Interviewer: What is the target, and where is its site?

Designer: It is a DUF1858 domain-containing protein from Lactobacillaceae, possibly just one domain of it. The site is mostly helical, with a few loop residues, and the binder is a nanobody. Every structure and binding outcome here is a prediction, with nothing measured.

Interviewer: Here is the target: MSQKVIDFEVPIHQLAQEYPDFVDIMYSIGFTKIKVPGMLNTVGKIINLKKGSKAMGIPQDKIAQAFEERGYELKNYDQ

And the starting nanobody: QVQLVESGGGLVQPGRSLRLSCAASGYDNFDLYTAWYRQAPGKQRELVASIILGVLTKYADSVKGRFTISRDNGKNTVYLQMNSLKPEDTAVYYCNVGGGQYWGQGTQVTVSS

In silico complex, binder last:
């Protein structure tokens, strides 16, 4: 049941492939560039959530809360 | 019709500086990923510096502290400031956008006594 894990150190491309709601969740909290065509297949293979948090100015705590509210466990999330 | 135009290369003495420019047209996502690569004769093309989402920079170890990648706010232009040039920096320098999708024609940098 609770097999949903968001690893903050894997490429966001991988997370988007694994979880159908990943992109919409990230968009909803302000990571709107995630829907730019080509973003996931280029930049998304290079950056993880830690780097995406820094680049977009979205606190890691906000990302963590959004996924925890949806039943995800977190991995490699540093407070 | 994506076009990337590099400029600013030349022949300089060791220890001097050059500033490379890459101007892009026909590409709407310039701010996602922009990079400078270089290729010396007989060697593979290598990453020199990249800037991702306008803020995340990376540098090859061989250029850290000497080279700076930057963008012009409001223009589709990326720069590479190259200070303290060494003979091993001699190469053709290429601008790249779209994570390898688009490449410029290159500009020659030669560092020689």
């Amino acid at each position: 049941m609770s097999q949903k894990v968001i690893d903050f150190e894997v490429p966001i491309h991988q997370l988007a492939q694994e979880y159908p709601d990943f992109v919409d969740i990230m968009y909803s909290i302000g990571f709107t560039k995630i829907k730019v065509p080509g973003m996931l297949n280029t930049v998304g293979k290079i950056i993880n959530l830690k780097k995406g948090s820094k680049a977009m100015g979205i606190p890691q705590d906000k990302i963590a809360q959004a996924f925890e509210e949806r039943g995800y466990e977190l991995k490699n999330y540093d407070q | 019709q994506v076009q990337l135009v590099e400029s600013g290369g030349g022949l300089v003495q060791p220890g001097r500086s050059l500033r490379l420019s890459c101007a892009a047209s026909g590409y709407d996502n310039f701010d996602l990923y922009t990079a400078w690569y270089r290729q010396a004769p007989g060697k593979q093309r290598e990453l020199v510096a990249s800037i991702i989402l306008g803020v995340l920079t990376k540098y090859a170890d061989s250029v850290k502290g000497r080279f700076t990648i930057s963008r012009d706010n409001g223009k589709n232009t990326v720069y590479l400031q190259m200070n303290s040039l060494k003979p091993e920096d001699t190469a053709v320098y290429y601008c790249n956008v779209g994570g390898g999708q688009y490449w410029g024609q290159g500009t020659q940098v030669t560092v020689s006594s």

Numbering runs sequentially along each chain. Swaps are always in the binder, and each step builds on the incumbent, the best design so far. Does predicted binding rise after L56R, in CDR2?

Designer: No, it falls. The swap trades a hydrophobic side chain for a long, positive one. Neither the start nor the variant has a reliable pose, so contacts cannot explain the drop.

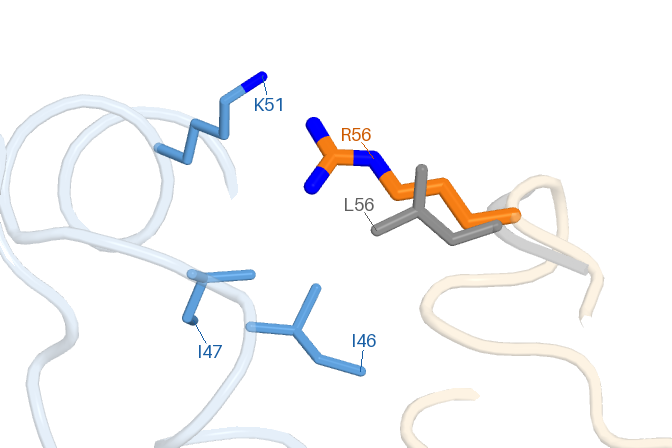
Binder swap L56R near target I46, I47 and K51, with the old side chain gray, the new one orange and target residues blue. The close-ups each come from a single predicted structure, whose polar contacts are dashed; the discussion ignores those that don't recur across predictions.

Interviewer: Suppose I'm weighing I52L, also in CDR2. Better or worse than the incumbent?

Designer: Worse; predicted binding drops. Leucine keeps the size and hydrophobicity but moves the branch point. Shape may matter, though the pose remains too uncertain to tell.

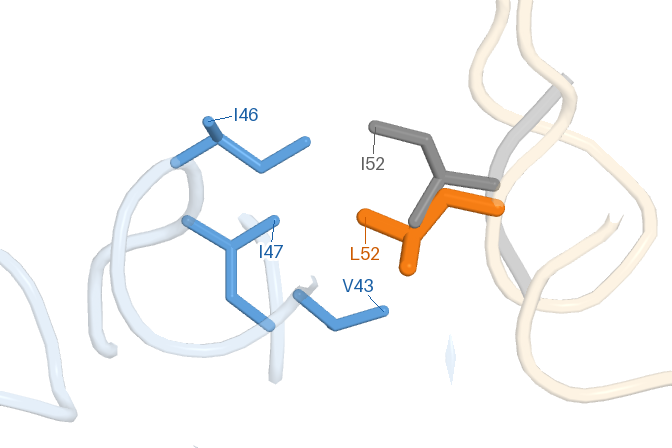
Binder swap I52L with target V43, I46 and I47.

Interviewer: Does Y33V, in CDR1, help?

Designer: No, computed binding stays about the same, and the start remains the incumbent. With neither version docked convincingly, removing the aromatic ring reveals little.

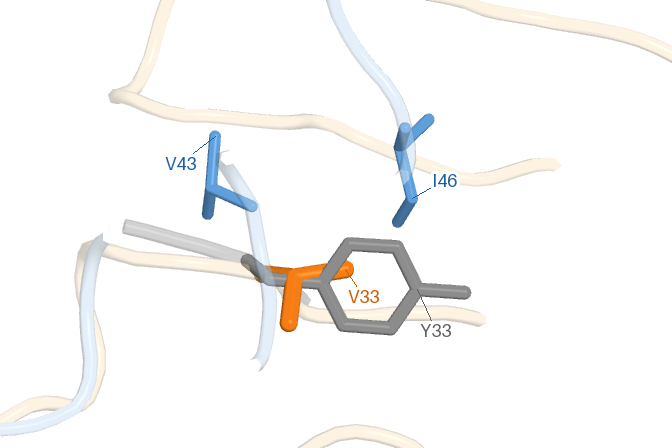
Binder swap Y33V with target V43 and I46.

Interviewer: True or false: L32F, next door, binds about as well as the incumbent.

Designer: False; it is predicted to bind worse. Phenylalanine is bulkier and more rigid than leucine, but I have no dependable contacts to blame.

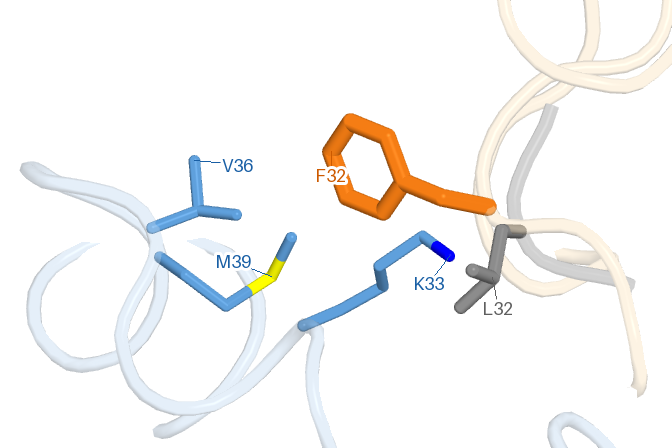
Binder swap L32F with target K33, V36 and M39.

Interviewer: Does binding rise with L53Y, in CDR2?

Designer: No, it falls in the prediction. Tyrosine adds a ring and a hydroxyl, and the placement is still unresolved, leaving the cause open.

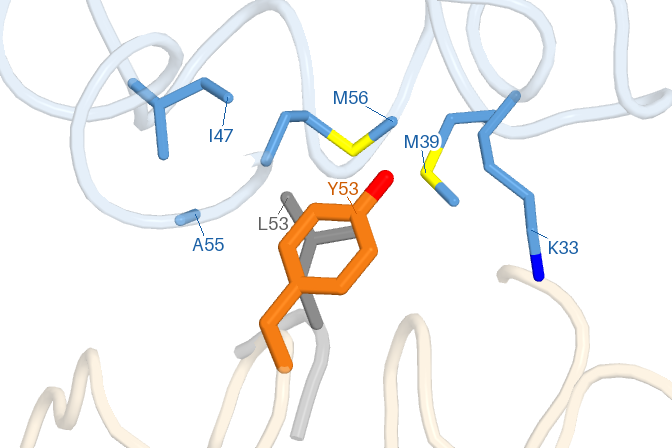
Binder swap L53Y with target K33, M39, I47, A55 and M56.

Interviewer: Say I order G54K and K58E in CDR2, together with G98L in CDR3. Better or worse?

Designer: Better; predicted binding improves, and all three carry forward in a new incumbent. A credible pose now appears. Binder E58 lies against target I46 and forms a salt bridge with target K51, which the old lysine would be expected to repel. Binder L98 rests on target G38, M39 and T42, offering a hydrophobic side chain where glycine has none. Binder K54 makes no consistent contact. The swaps arrive together, so none gets individual credit.

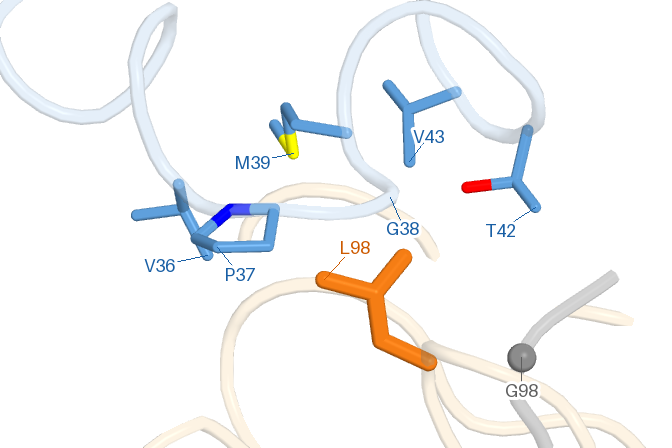
Binder swap G98L with target V36, P37, G38, M39, T42 and V43.

Interviewer: Does L32F improve binding on this background?

Designer: No, it is predicted to bind worse. Binder L32 nestles against target K33, V36 and M39, and with phenylalanine the pose becomes uncertain. Both tries with this ring lose ground, suggesting that the spot suits a smaller, more adaptable side chain.

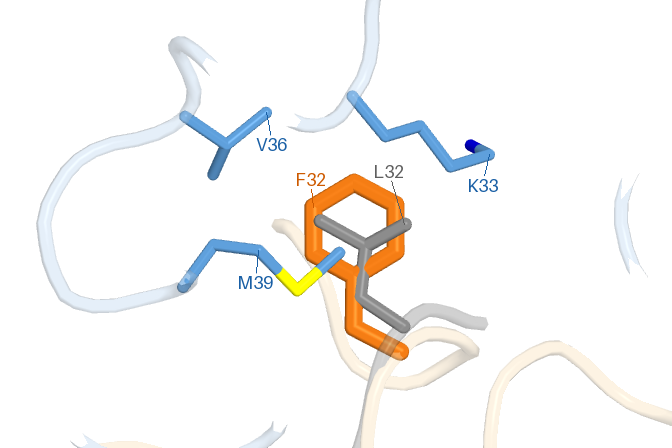
Binder swap L32F with target K33, V36 and M39.

Interviewer: My claim is that I52N and the incumbent bind about equally.

Designer: False; the variant's predicted binding is far worse. Binder I52 touches target V43 and I46, and with asparagine no clear pose survives. Those hydrophobic side chains offer an amide no hydrogen-bond partners. Since leucine also does worse here, I infer that both shape and hydrophobicity count.

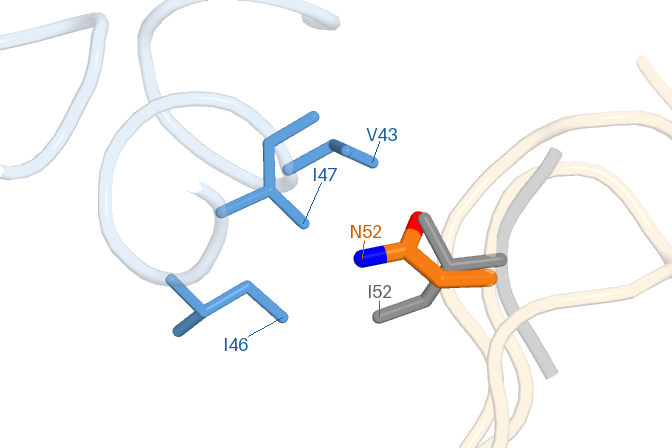
Binder swap I52N with target V43, I46 and I47.

Interviewer: Does binding go up after G99V, in CDR3?

Designer: Yes, it rises in the model, and V99 joins the incumbent. Glycine has no lasting contact, whereas valine meets target T42, V43 and I46, plausibly covering an exposed hydrophobic patch.

The rest of the interface adjusts. Binder D31 gains a salt bridge with target K33, binder N29 reaches target V36, and binder I52 shifts from target V43 to I47. Binder L32 loses target K33, and binder Y33 loses target V43. The benefit may therefore extend beyond valine's own packing.

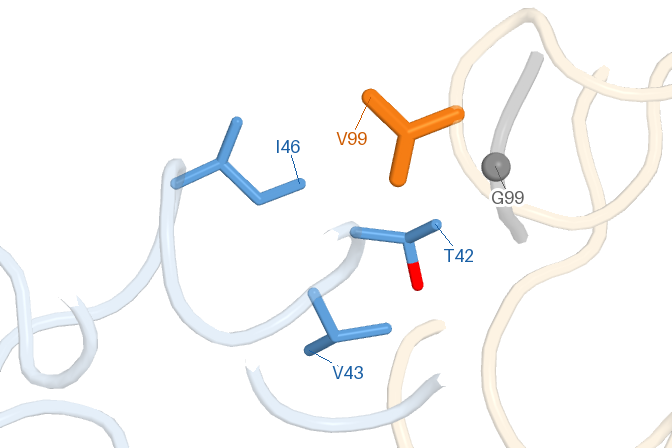
Binder swap G99V with target T42, V43 and I46.

Interviewer: Would Y33V, I52M and L53Q together be a better or worse order?

Designer: Far worse; predicted binding drops steeply. In the incumbent, binder Y33 leans on target I46, binder I52 on target I47, and binder L53 on target K33, M39 and A55. The variant has no trustworthy pose. It shrinks one side chain, makes another more flexible and turns the third polar, all on a largely hydrophobic surface. Any could contribute, and the earlier neutral Y33V result, from a binder without a settled pose, does not clear that swap.

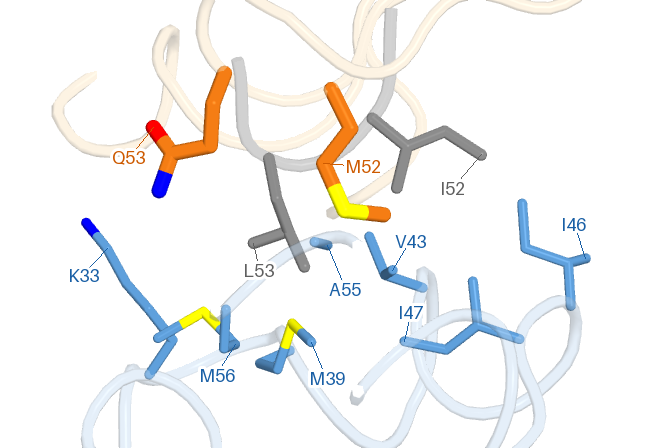
Binder swaps L53Q and I52M, overlaid on the earlier pose, with target K33, M39, V43, I46, I47, A55 and M56.

Interviewer: Does V55W, in CDR2, strengthen binding?

Designer: Yes, predicted binding goes up a great deal, making this the incumbent. Valine touches only target A55. Tryptophan spreads over target A55 and M56, and its backbone hydrogen-bonds to the backbone of target A55. Binder K54 gains a backbone hydrogen bond to that same alanine, and binder L32 regains target K33. My reading is that the broad ring buries more surface and seats the loop where the backbones can pair.

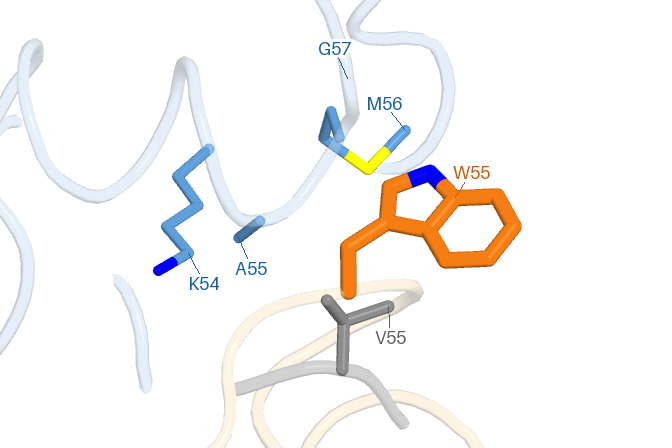
Binder swap V55W with target K54, A55, M56 and G57.

Interviewer: True or false: combining N29W in CDR1 with K54F and L56F in CDR2 leaves binding about equal.

Designer: False; it is computed to be far worse. Beforehand, binder N29 only grazes target V36, binder K54 makes its backbone bond to target A55, and binder L56 lies along target K51, K54 and A55. Afterward, the binder cannot be placed with confidence. Three new aromatic side chains may crowd the interface or disturb the loops, but I cannot single one out.

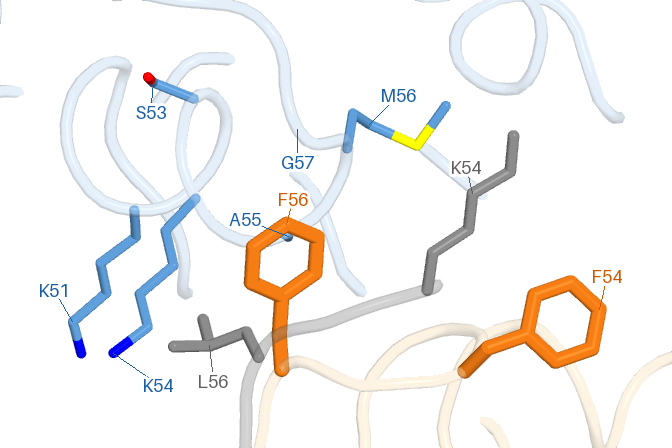
Binder swaps L56F and K54F, overlaid on the earlier pose, with target K51, S53, K54, A55, M56 and G57.

Interviewer: Does binding rise after L98P, in CDR3?

Designer: No, it is predicted to fall sharply. Leucine sits against target T42, which proline hardly reaches. Binder I52 moves from target I47 to I46, and binder V99 picks up target G38. Meanwhile, binder L53 loses target M39, and binder K54 loses its backbone bond to target A55. Proline shortens the side chain and constrains the backbone, which probably shifts the binder enough to unsettle CDR2 as well.

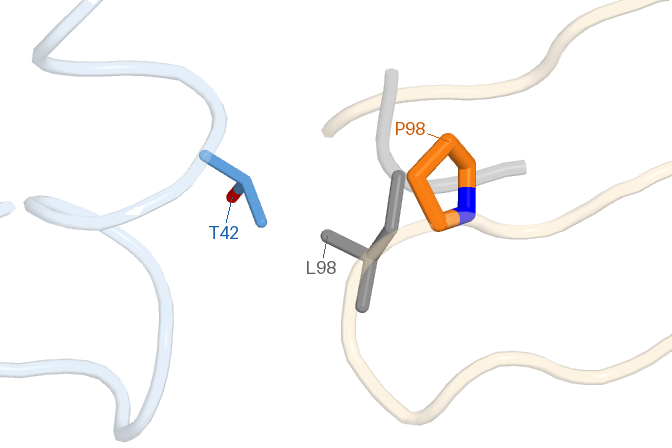
Binder swap L98P with target T42.

Interviewer: I'm considering D28T in CDR1, plus W55V and V99G. Better or worse than the incumbent?

Designer: Far worse; expected binding drops heavily, and the pose is no longer dependable. Binder D28 has no regular partner on the target. The other swaps remove the tryptophan on target A55 and M56 and the valine on target T42, V43 and I46. Each helps when introduced alone, so their removal is the likely cause, although D28T is never tested separately.

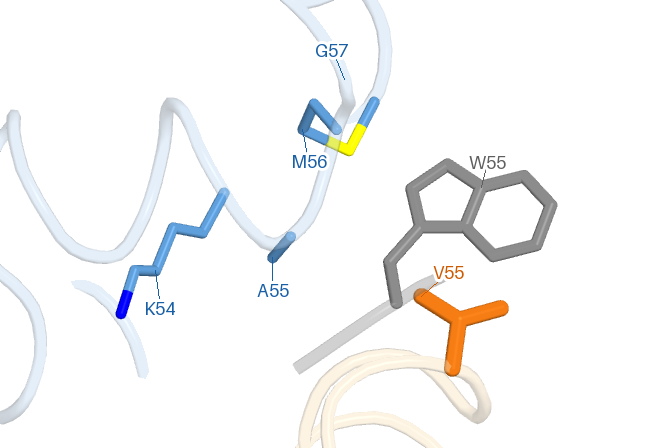
Binder swap W55V with target K54, A55, M56 and G57.

Interviewer: Does L32R, in CDR1, make it bind better?

Designer: No, predicted binding is far worse. Leucine contacts target M39 and K33, while arginine leaves the pose in doubt. It would bring a positive charge beside a lysine and a methionine, neither a good partner. Taken with phenylalanine, this suggests the position wants a modest, uncharged side chain.

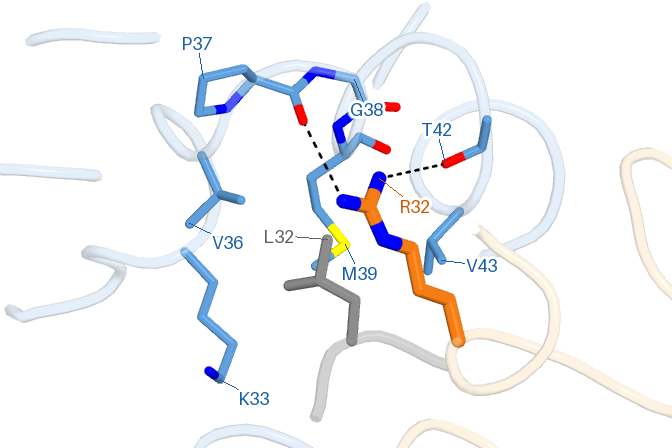
Binder swap L32R with target K33, V36, P37, G38, M39, T42 and V43.

Interviewer: True or false: I52P, in CDR2, roughly matches the incumbent.

Designer: False; it is modelled to bind far worse. Isoleucine presses against target I47, and the proline variant has no convincing placement. Proline lacks a backbone NH and may distort the start of the loop. Leucine and asparagine also lose ground here, so isoleucine's particular shape seems to matter.

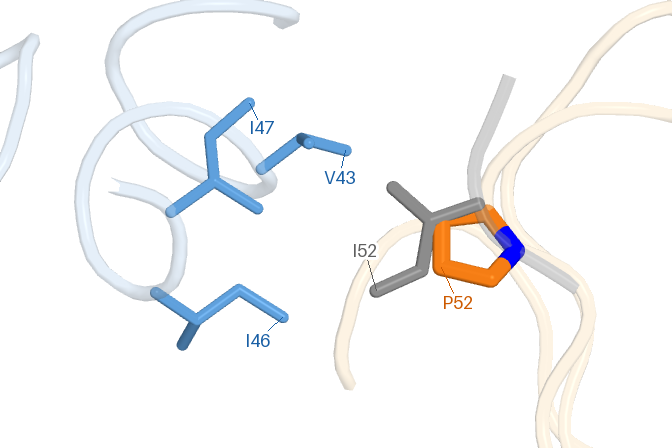
Binder swap I52P, overlaid on the earlier pose, with target V43, I46 and I47.

Interviewer: Which design comes out best overall?

Designer: The one carrying G54K, V55W, K58E, G98L and G99V. It has a confident modelled interface and is predicted to bind far better than the start.

Its sequence is: QVQLVESGGGLVQPGRSLRLSCAASGYDNFDLYTAWYRQAPGKQRELVASIILKWLTEYADSVKGRFTISRDNGKNTVYLQMNSLKPEDTAVYYCNVLVGQYWGQGTQVTVSS

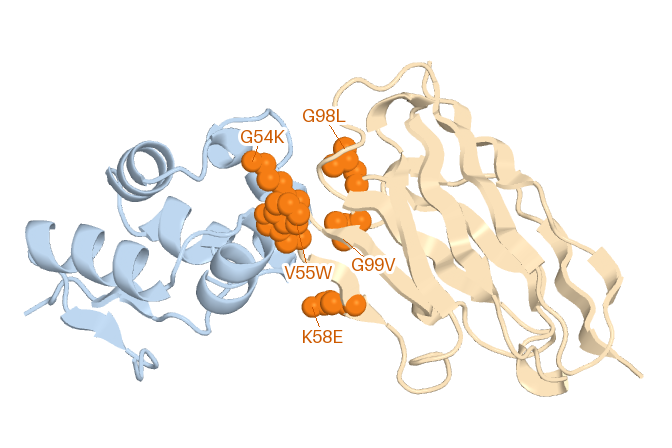
The whole final complex, with the target pale blue, the binder pale orange and side chains that differ from the start as orange spheres.

Interviewer: What does this target want from a binder?

Designer: The predictions favor hydrophobic packing flanked by acidic side chains. The clearest single gains are binder W55, a large aromatic over target A55 and M56, and binder V99, a compact branched residue on target T42, V43 and I46. The backbones of binder K54 and W55 both hydrogen-bond to target A55.

Around them, the models favor isoleucine at binder position 52 against target I47, and leucines at binder positions 32 and 53 by target K33 and M39, at 56 along target K51, K54 and A55, and at 98 on target T42. Binder Y33 adds packing on target I46, and binder Q101 on target T42. Binder D31 and E58 pair with target K33 and K51, though neither salt bridge is tested alone.

In the binder, the predictions argue against proline at 52 or 98, a polar residue at 52, and phenylalanine or arginine at 32. Less firmly, they also disfavor tyrosine at 53 and arginine at 56. Extra bulk pays at 55, but several of the other hydrophobic positions appear to need a close fit.